Interviewer: A leucine in a glycine-rich loop stands out at this site on a metallopeptidase family protein from Bacillota. The binder is a nanobody, numbered sequentially along its chain.

The target is: MITLDEMEAMLNDIAEKLPKEIFKGLNGGIVLLPEFKENPIGRNNDLYILGEYHGGGILGRYITIYYGSFMRVYGHFNKESMREKLAHTLKHEFVHHLESMAGERDLEIEDAKFISDYLKRKDHN

The starting nanobody is: QVQLVETGGGLVQPGGSLRLSCTASGFWRTGGPLTWYRQAPGKQRELVAVIHVGQYWENYTDSVRGRFTISRDNTKNMVYLQMNSLKPEDTAVYYCNVEAEQSWGQGTQVTVSS

Predicted starting complex, target first:
């Protein structure tokens, strides 16, 4: 079972390998919290919220990752499998960021869709 | 779980200054945004200021921009709101929050009056 510090290092490594362009406008960066967060209307396969995107306004734009949720869902996974799940979750939240930026017209819709499609293709690799 | 205690409120004349303090336990090096909110009687709670320390980014609601400064003292686990050029419309109970969806403390009353 990986520690909070190990997941932070893993997140930093994943984030460094992402295209720098997708970080535009992400004023609060990526926040790793030790807690879990339950899905209030969750079913058997989504009882916990793993990550969230917080979209703009005065609070700024940032992504939250819940270490406690990951441990409850994937705590029995080996380190490499955990990393794959973490990367998938982070990229999913970046898709939300890109869609939010396009809606506020900071990016052309076509540009945002292009980057989003790029991230989805990389997930399959 | 984060626990919050706000201090530093009081009665001050228009044009005066106050510094609010927030003590929070459970701060993380990469924790969520550090915020101040306020609520005047009969009004909804409104965001006043936010800081994302790791990104060196801060923001303010328009009515306080240029007058208020949010900051954090990492060595003391303290969050501050420096309020200058206070106006009667700044009268409210002020609350800090260190995770946007956490429960609220009791707040600290700021009253700006002649």
């Amino acid at each position: 079972m990986i520690t909070l510090d190990e997941m932070e290092a893993m997140l930093n490594d994943i984030a460094e390998k992402l295209p720098k362009e997708i970080f535009k406008g992400l004023n609060g960066g990526i926040v790793l919290l030790p807690e879990f967060k339950e899905n209030p209307i969750g079913r058997n396969n989504d009882l916990y919220i793993l990550g969230e995107y917080h979209g703009g306004g005065i609070l700024g734009r940032y992504i939250t990752i819940y270490y406690g949720s990951f441990m409850r869902v994937y705590g029995h996974f080996n380190k490499e499998s955990m990393r794959e799940k973490l990367a998938h979750t982070l990229k999913h939240e970046f898709v939300h960021h890109l869609e939010s930026m396009a809606g506020e017209r900071d990016l052309e819709i076509e540009d945002a869709k292009f980057i989003s499609d790029y991230l989805k293709r990389k997930d399959h690799n | 779980q984060v626990q919050l205690v706000e201090t530093g409120g009081g009665l001050v004349q228009p044009g005066g200054s106050l510094r609010l303090s927030c003590t929070a336990s459970g701060f993380w090096r990469t924790g969520g945004p550090l915020t101040w909110y306020r609520q005047a009687p009969g009004k909804q709670r409104e965001l006043v200021a936010v800081i994302h320390v790791g990104q060196y980014w801060e923001n303010y609601t328009d009515s306080v921009r240029g007058r208020f400064t949010i900051s954090r003292d990492n060595t003391k686990n303290m969050v501050y709101l420096q309020m200058n050029s206070l106006k009667p419309e700044d009268t409210a109970v002020y609350y800090c929050n260190v995770e946007a969806e956490q429960s609220w403390g009791q707040g600290t009353q700021v009253t700006v009056s002649s």

How do they meet?

Designer: That leucine, the target's Leu59, lies against the binder's Leu47, Val50 and Trp57, while binder Arg29 forms a salt bridge with target Glu8. All structures and binding effects here are computed, not measured, and may be mistaken.

Interviewer: Consider W57E+E101Y in the binder. Does it raise, lower, or preserve predicted binding?

Designer: Preserves it, roughly, so the starting design remains the incumbent, our best so far. In CDR2, Trp57 covers the target's Asn27, Leu59 and Gly60, whereas Glu57 only hydrogen-bonds to Asn27. In CDR3, Tyr101 reaches target Leu33 and Pro34, which Glu101 does not. The pose shifts, and gains and losses may cancel.

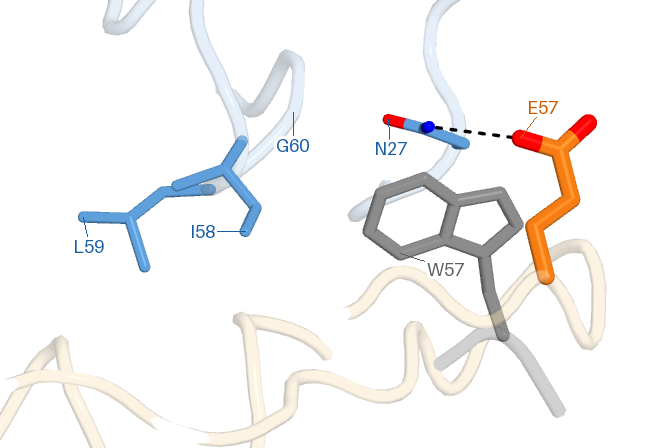
W57E beside target Asn27, Leu59 and Gly60, with the old side chain gray, the new one orange and target residues blue. Each close-up shows one of several predicted models, with close polar atoms joined by dashes; some don't hold up in repeat predictions, and the text doesn't count them.

Interviewer: Is H52F+V53P expected to increase affinity?

Designer: Yes, an increase is expected, and both changes stay. Phe52 in CDR2 keeps the histidine's packing against target Gly28 and Tyr62 but gives up its hydrogen bond to the Leu59 backbone. A nonpolar ring may suit that surface better, or Pro53, which makes no lasting contact, may stiffen the loop.

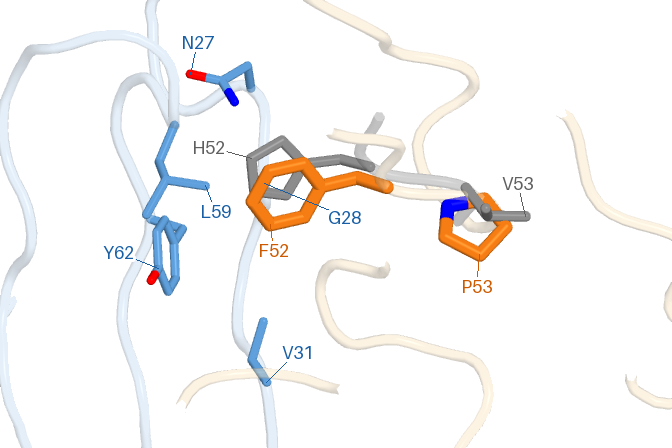
H52F+V53P near target Gly28, Leu59 and Tyr62.

Interviewer: Suppose I say Q55T would impair recognition of the target. True?

Designer: Not true; recognition is predicted to improve, and Thr55 is kept. Gln55 rests against target Asn27 and Gly28. The shorter threonine still touches Gly28 and hydrogen-bonds to the Asn27 backbone, which plausibly explains the gain.

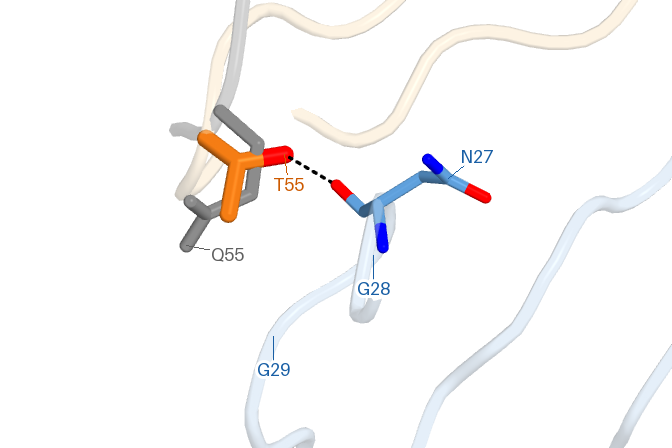
Q55T beside target Asn27, Gly28 and Gly29.

Interviewer: What does G31D+G32K+T35L do to binding?

Designer: Lowers it sharply in the prediction, so the incumbent stands. The two CDR1 glycines only brush target Val31, and Thr35 grazes Leu59. The variant has no reliable pose. Charges beside a nonpolar strand could be costly, as could lost glycine flexibility, but no single change can be blamed.

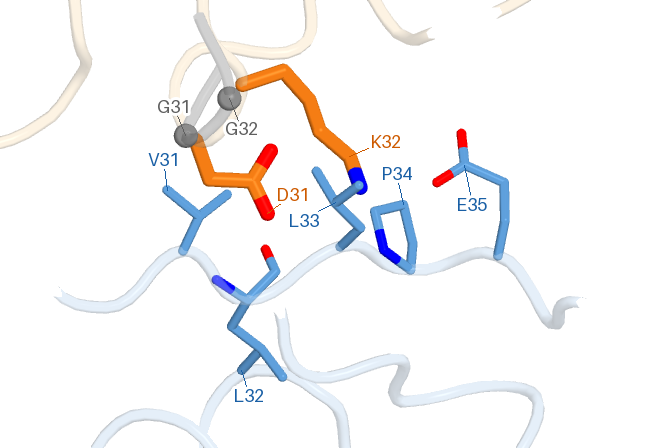
G31D and G32K, laid onto the earlier pose, near target Val31, Leu33 and Glu35.

Interviewer: Should we expect higher affinity from W28S+Y56S?

Designer: Yes, the prediction improves, and both serines carry forward. Neither position, in CDR1 or CDR2, holds a steady contact before or after, so the contacts don't explain this gain.

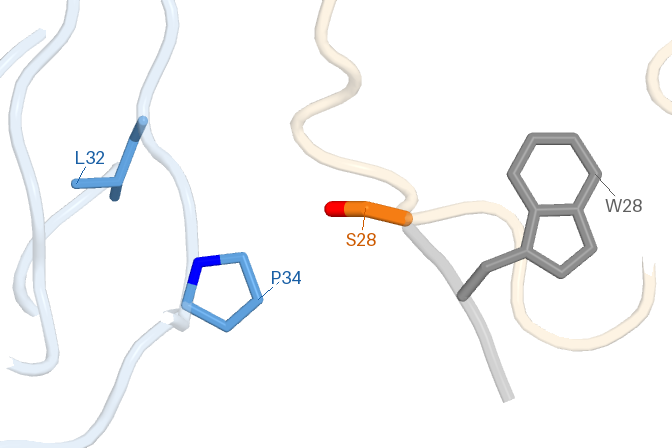
W28S, with the old binder laid onto the new pose, near target Leu32 and Pro34.

Interviewer: W57E on its own would impair recognition. True?

Designer: True, predicted recognition is badly impaired, and Trp57 stays. Its broad ring spans target Asn27, Leu59 and Gly60, while the glutamate hardly reaches Asn27. The pose also shifts, bringing binder Glu101 near the like-charged target Glu35. Apparently nothing here makes up for the lost packing.

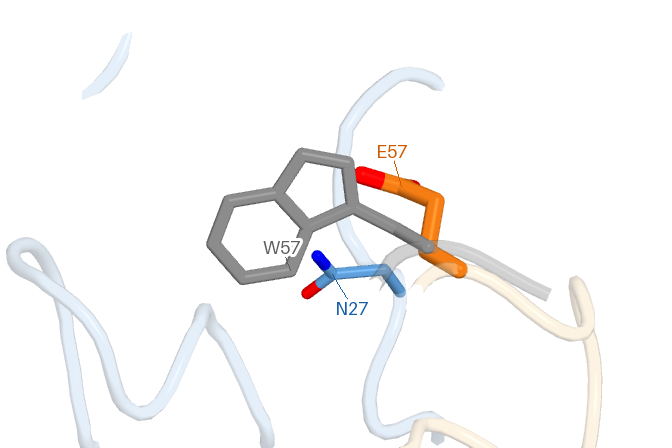
W57E, with the old binder laid onto the new pose, near target Asn27.

Interviewer: Consider T55N+W57Y. Is binding raised, lowered, or preserved?

Designer: Lowered greatly, by prediction, so neither is kept. Asn55 retains the bond to the target's Asn27 backbone but loses Gly28. Tyr57 touches Asn27 without reaching Leu59 or Gly60, and binder Arg29 loses its salt bridge. Merely staying aromatic at 57 seems insufficient in this pair.

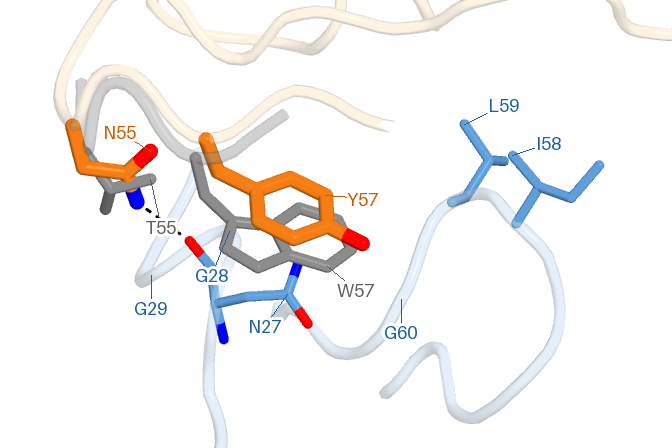
T55N+W57Y near target Asn27, Gly28, Leu59 and Gly60.

Interviewer: Is E99I expected to increase affinity?

Designer: No; essentially no change is expected, and the incumbent holds. Glu99 in CDR3 sits near target Glu35, and isoleucine removes that pairing of like charges. But it finds no steady contact, and the charge relief alone appears to be worth little.

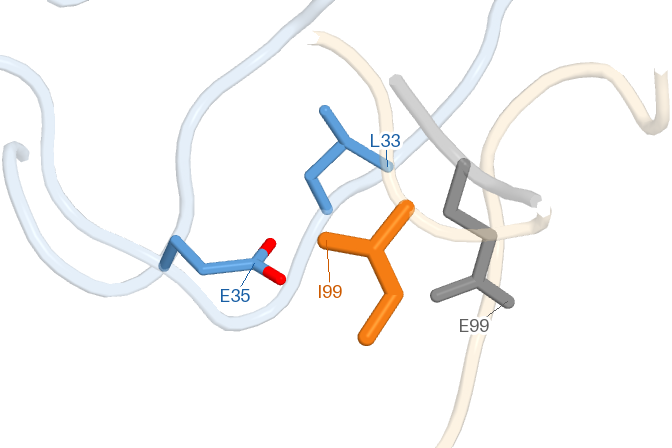
E99I near target Leu33 and Glu35.

Interviewer: G32Y+N59R would impair recognition. True?

Designer: True, severely so in the prediction, and both are dropped. Gly32 only skims target Val31 and Leu33, but binder Asn59 in CDR2 packs against target Ile58 and hydrogen-bonds to its backbone. A long, charged arginine may not reproduce that fit, though without a dependable pose this remains an inference.

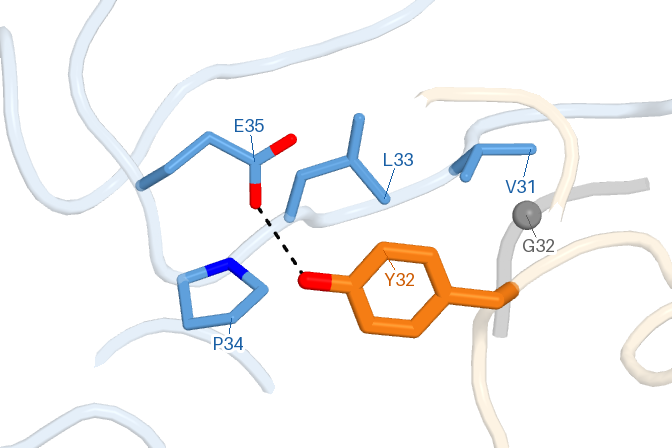
G32Y near target Val31, Leu33, Pro34 and Glu35.

Interviewer: Take T55Y+W57G. Which way does binding move?

Designer: Far down, as modelled, with no credible pose, so the incumbent stays. Tyrosine replaces the small threonine bonded to the target's Asn27 backbone, and glycine leaves no side chain to cover target Leu59 and Gly60. Either could undo CDR2's hold.

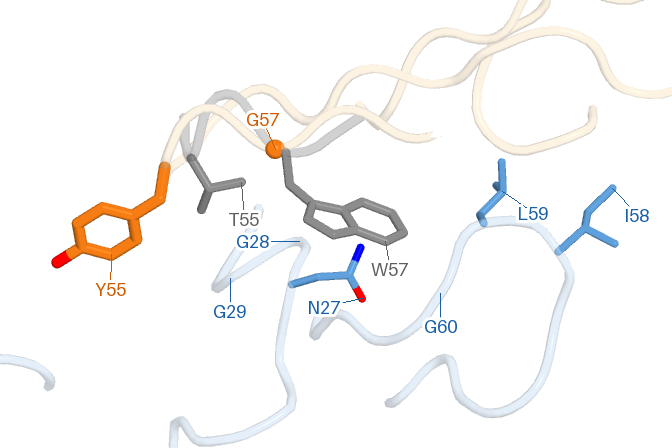
T55Y+W57G near target Asn27, Gly28, Leu59 and Gly60.

Interviewer: Would G32I+F52K increase affinity?

Designer: No; a large decrease is expected, and neither is kept. The variant cannot be placed with confidence. Lysine puts a charge where Phe52 meets target Gly28 and Tyr62, and branched isoleucine restricts CDR1 beside target Val31. Both are plausible costs.

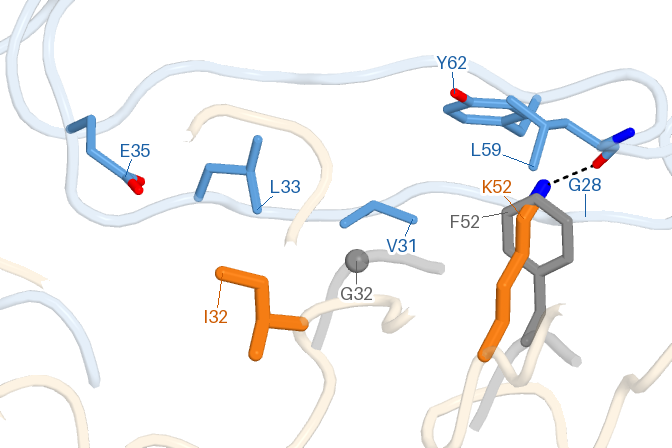
G32I+F52K near target Gly28, Val31, Leu33 and Tyr62.

Interviewer: P33F+W57E would impair recognition. True or false?

Designer: True; the predicted loss is large, no convincing pose emerges, and the incumbent remains. Pro33 in CDR1 rests on target Tyr62, and phenylalanine is bulkier and frees the backbone. But W57E already does badly alone on this incumbent, so Phe33's share is unclear.

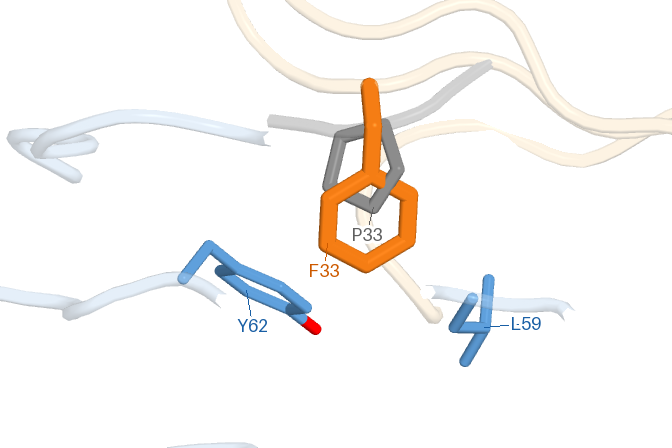
P33F, laid onto the earlier pose, near target Leu59 and Tyr62.

Interviewer: Consider G32Y+E99I+A100N. Does it raise, lower, or preserve binding?

Designer: Raises it, by prediction, and this becomes the incumbent. Where glycine makes only glancing contact, Tyr32 packs against target Leu33 and Pro34 and hydrogen-bonds to Glu35. Ile99 now reaches target Leu59, and Asn100 bonds to target Tyr66, where alanine offers nothing. The credit belongs to the combination. Since tyrosine can fit at 32, N59R becomes the likelier culprit in the earlier pair.

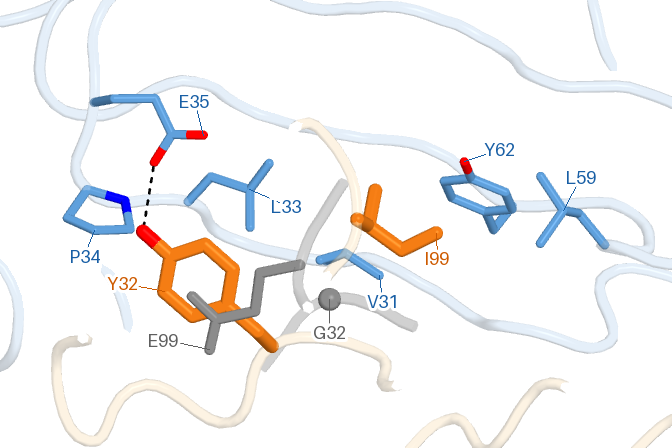
G32Y and E99I near target Leu33, Pro34, Glu35 and Leu59.

Interviewer: On this incumbent, is W57E+E101Y expected to increase affinity?

Designer: Yes, an increase is expected, and both are adopted. Glu57 trades the tryptophan's packing for a hydrogen bond to target Asn27, while Tyr101 gains target Leu33, Pro34 and Glu35. The pose shifts, and binder Phe52 now covers Asn27, Leu59 and Gly60, the patch Trp57 vacates. Binder Phe27 also gains Leu33 and Pro34, and Ser28 meets target Leu4. This rearrangement may be why a pair that is neutral in the starting design helps here.

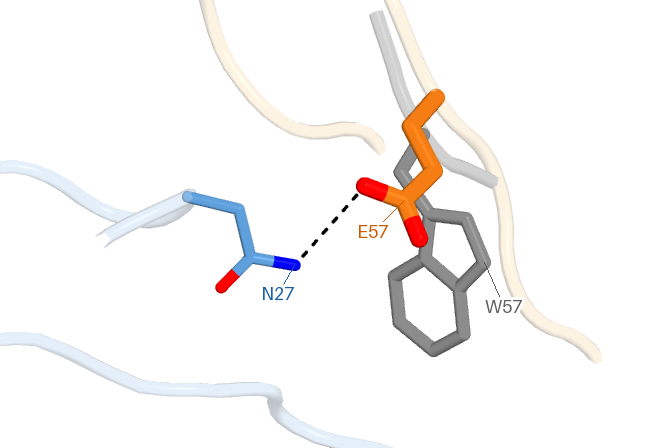
W57E, with the old binder laid onto the new pose, beside target Asn27.

Interviewer: Y32F+F52S+Y101F would impair recognition. True?

Designer: True, heavily in the prediction, so all are discarded. In the incumbent, Tyr32 now hydrogen-bonds to target Glu8 and the Leu32 backbone, and phenylalanine lacks its hydroxyl. Serine is too small to replace Phe52 over target Leu59, while Phe101 retains a ring that could suit Leu33 and Pro34. I suspect the first two, but there is no trustworthy pose to check.

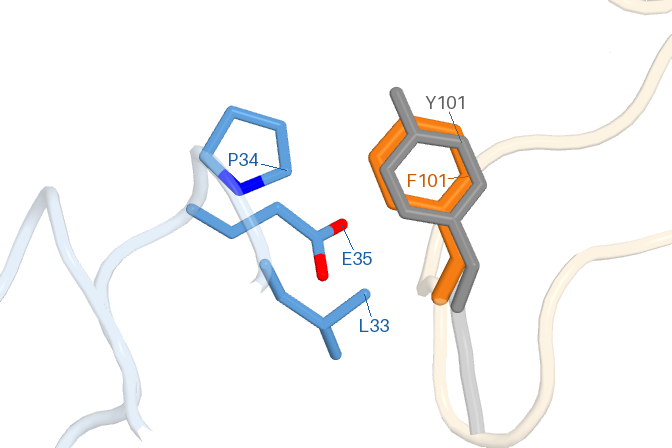
Y101F near target Leu33, Pro34 and Glu35.

Interviewer: What about F27L: is binding raised, lowered, or preserved?

Designer: Lowered in the prediction, though not drastically, and Phe27 stays. Its ring in CDR1 lies against target Leu33 and Pro34, whereas leucine only grazes Leu32 and Pro34. Binder Ser28 and Tyr32 also lose contacts with target Glu8, suggesting that the ring helps seat the whole loop.

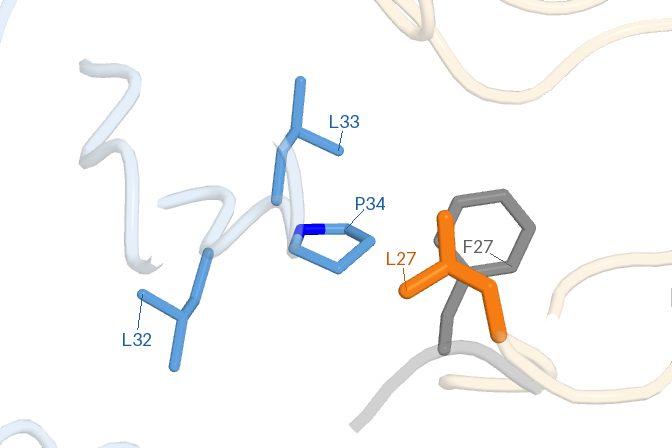
F27L near target Leu32, Leu33 and Pro34.

Interviewer: Is I99L+Y101K expected to increase affinity?

Designer: No; a steep decrease is expected, without a reliable pose, and the incumbent stands. Leucine reshapes the side chain lying against target Leu59 and Tyr62. Lysine might seem a partner for target Glu35, but it sacrifices Tyr101's flat packing on Leu33 and Pro34. That is the more drastic change, although the pair doesn't isolate it.

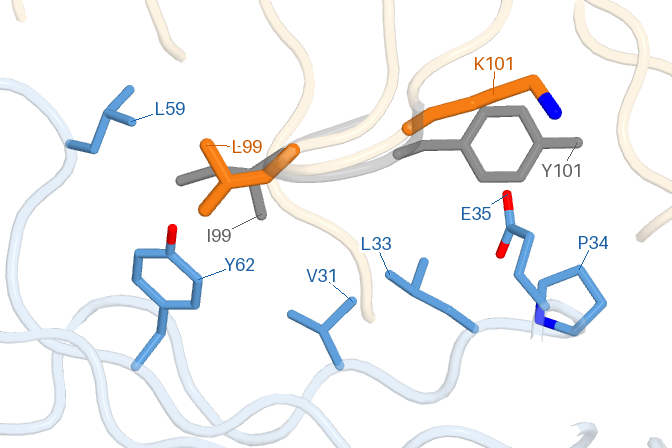
I99L+Y101K near target Leu33, Pro34, Glu35, Leu59 and Tyr62.

Interviewer: R29F would impair recognition. True?

Designer: True, predicted recognition falls a long way, so Arg29 stays. From CDR1, it forms a salt bridge with target Glu8 and hydrogen-bonds to the Ile30 backbone. Phenylalanine can do neither and finds no lasting contact. Neighbouring Phe27 and Ser28 lose contacts too, so the arginine probably anchors this loop.

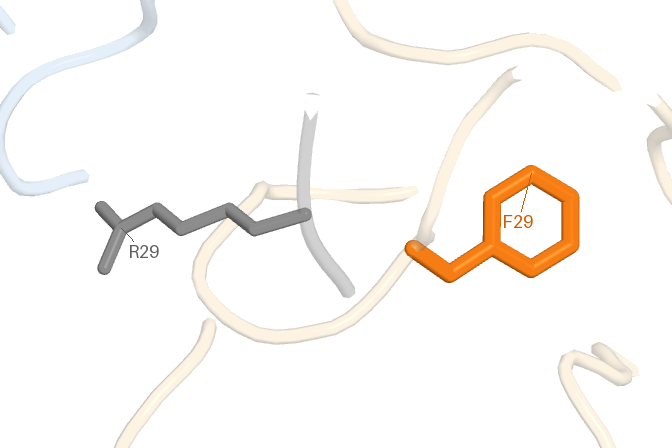
R29F, with the old binder laid onto the new pose and no target residue close enough to draw.

Interviewer: Which design comes out best overall?

Designer: The one carrying W28S+G32Y+H52F+V53P+Q55T+Y56S+W57E+E99I+A100N+E101Y. It is predicted to bind far better than the start, with a confidently modelled interface.

Its sequence is: QVQLVETGGGLVQPGGSLRLSCTASGFSRTGYPLTWYRQAPGKQRELVAVIFPGTSEENYTDSVRGRFTISRDNTKNMVYLQMNSLKPEDTAVYYCNVINYQSWGQGTQVTVSS

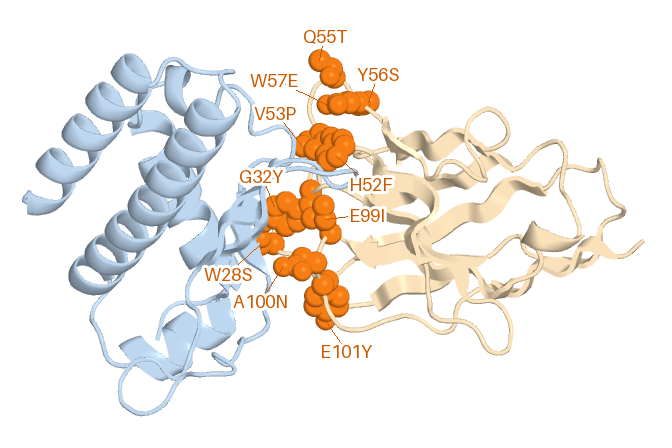
The whole final complex, with the target pale blue, the binder pale orange and side chains that differ from the start as orange spheres.

Interviewer: So what does this target want from a binder?

Designer: The predictions favor polar partners for the target's helical Glu8: arginine at binder position 29, supported by Ser28 and Tyr32. Target Leu33 and Pro34 suit aromatic rings, here Phe27 and Tyr101. The target's Ile58 and Leu59 loop wants nonpolar cover from binder Leu47, Val50, Phe52 and Ile99. Hydrogen bonds complete the fit, from binder Asn59 to the Ile58 backbone, Glu57 to target Asn27, and Asn100 to target His54 and Tyr66.

They disfavor losing Arg29 or swapping Phe27 for leucine and, less certainly, a small or charged residue at binder position 52, arginine at 59 or lysine at 101. Above all, avoid removing Trp57 without compensating packing: its loss is favored only where Tyr101 arrives and Phe52 takes over its patch.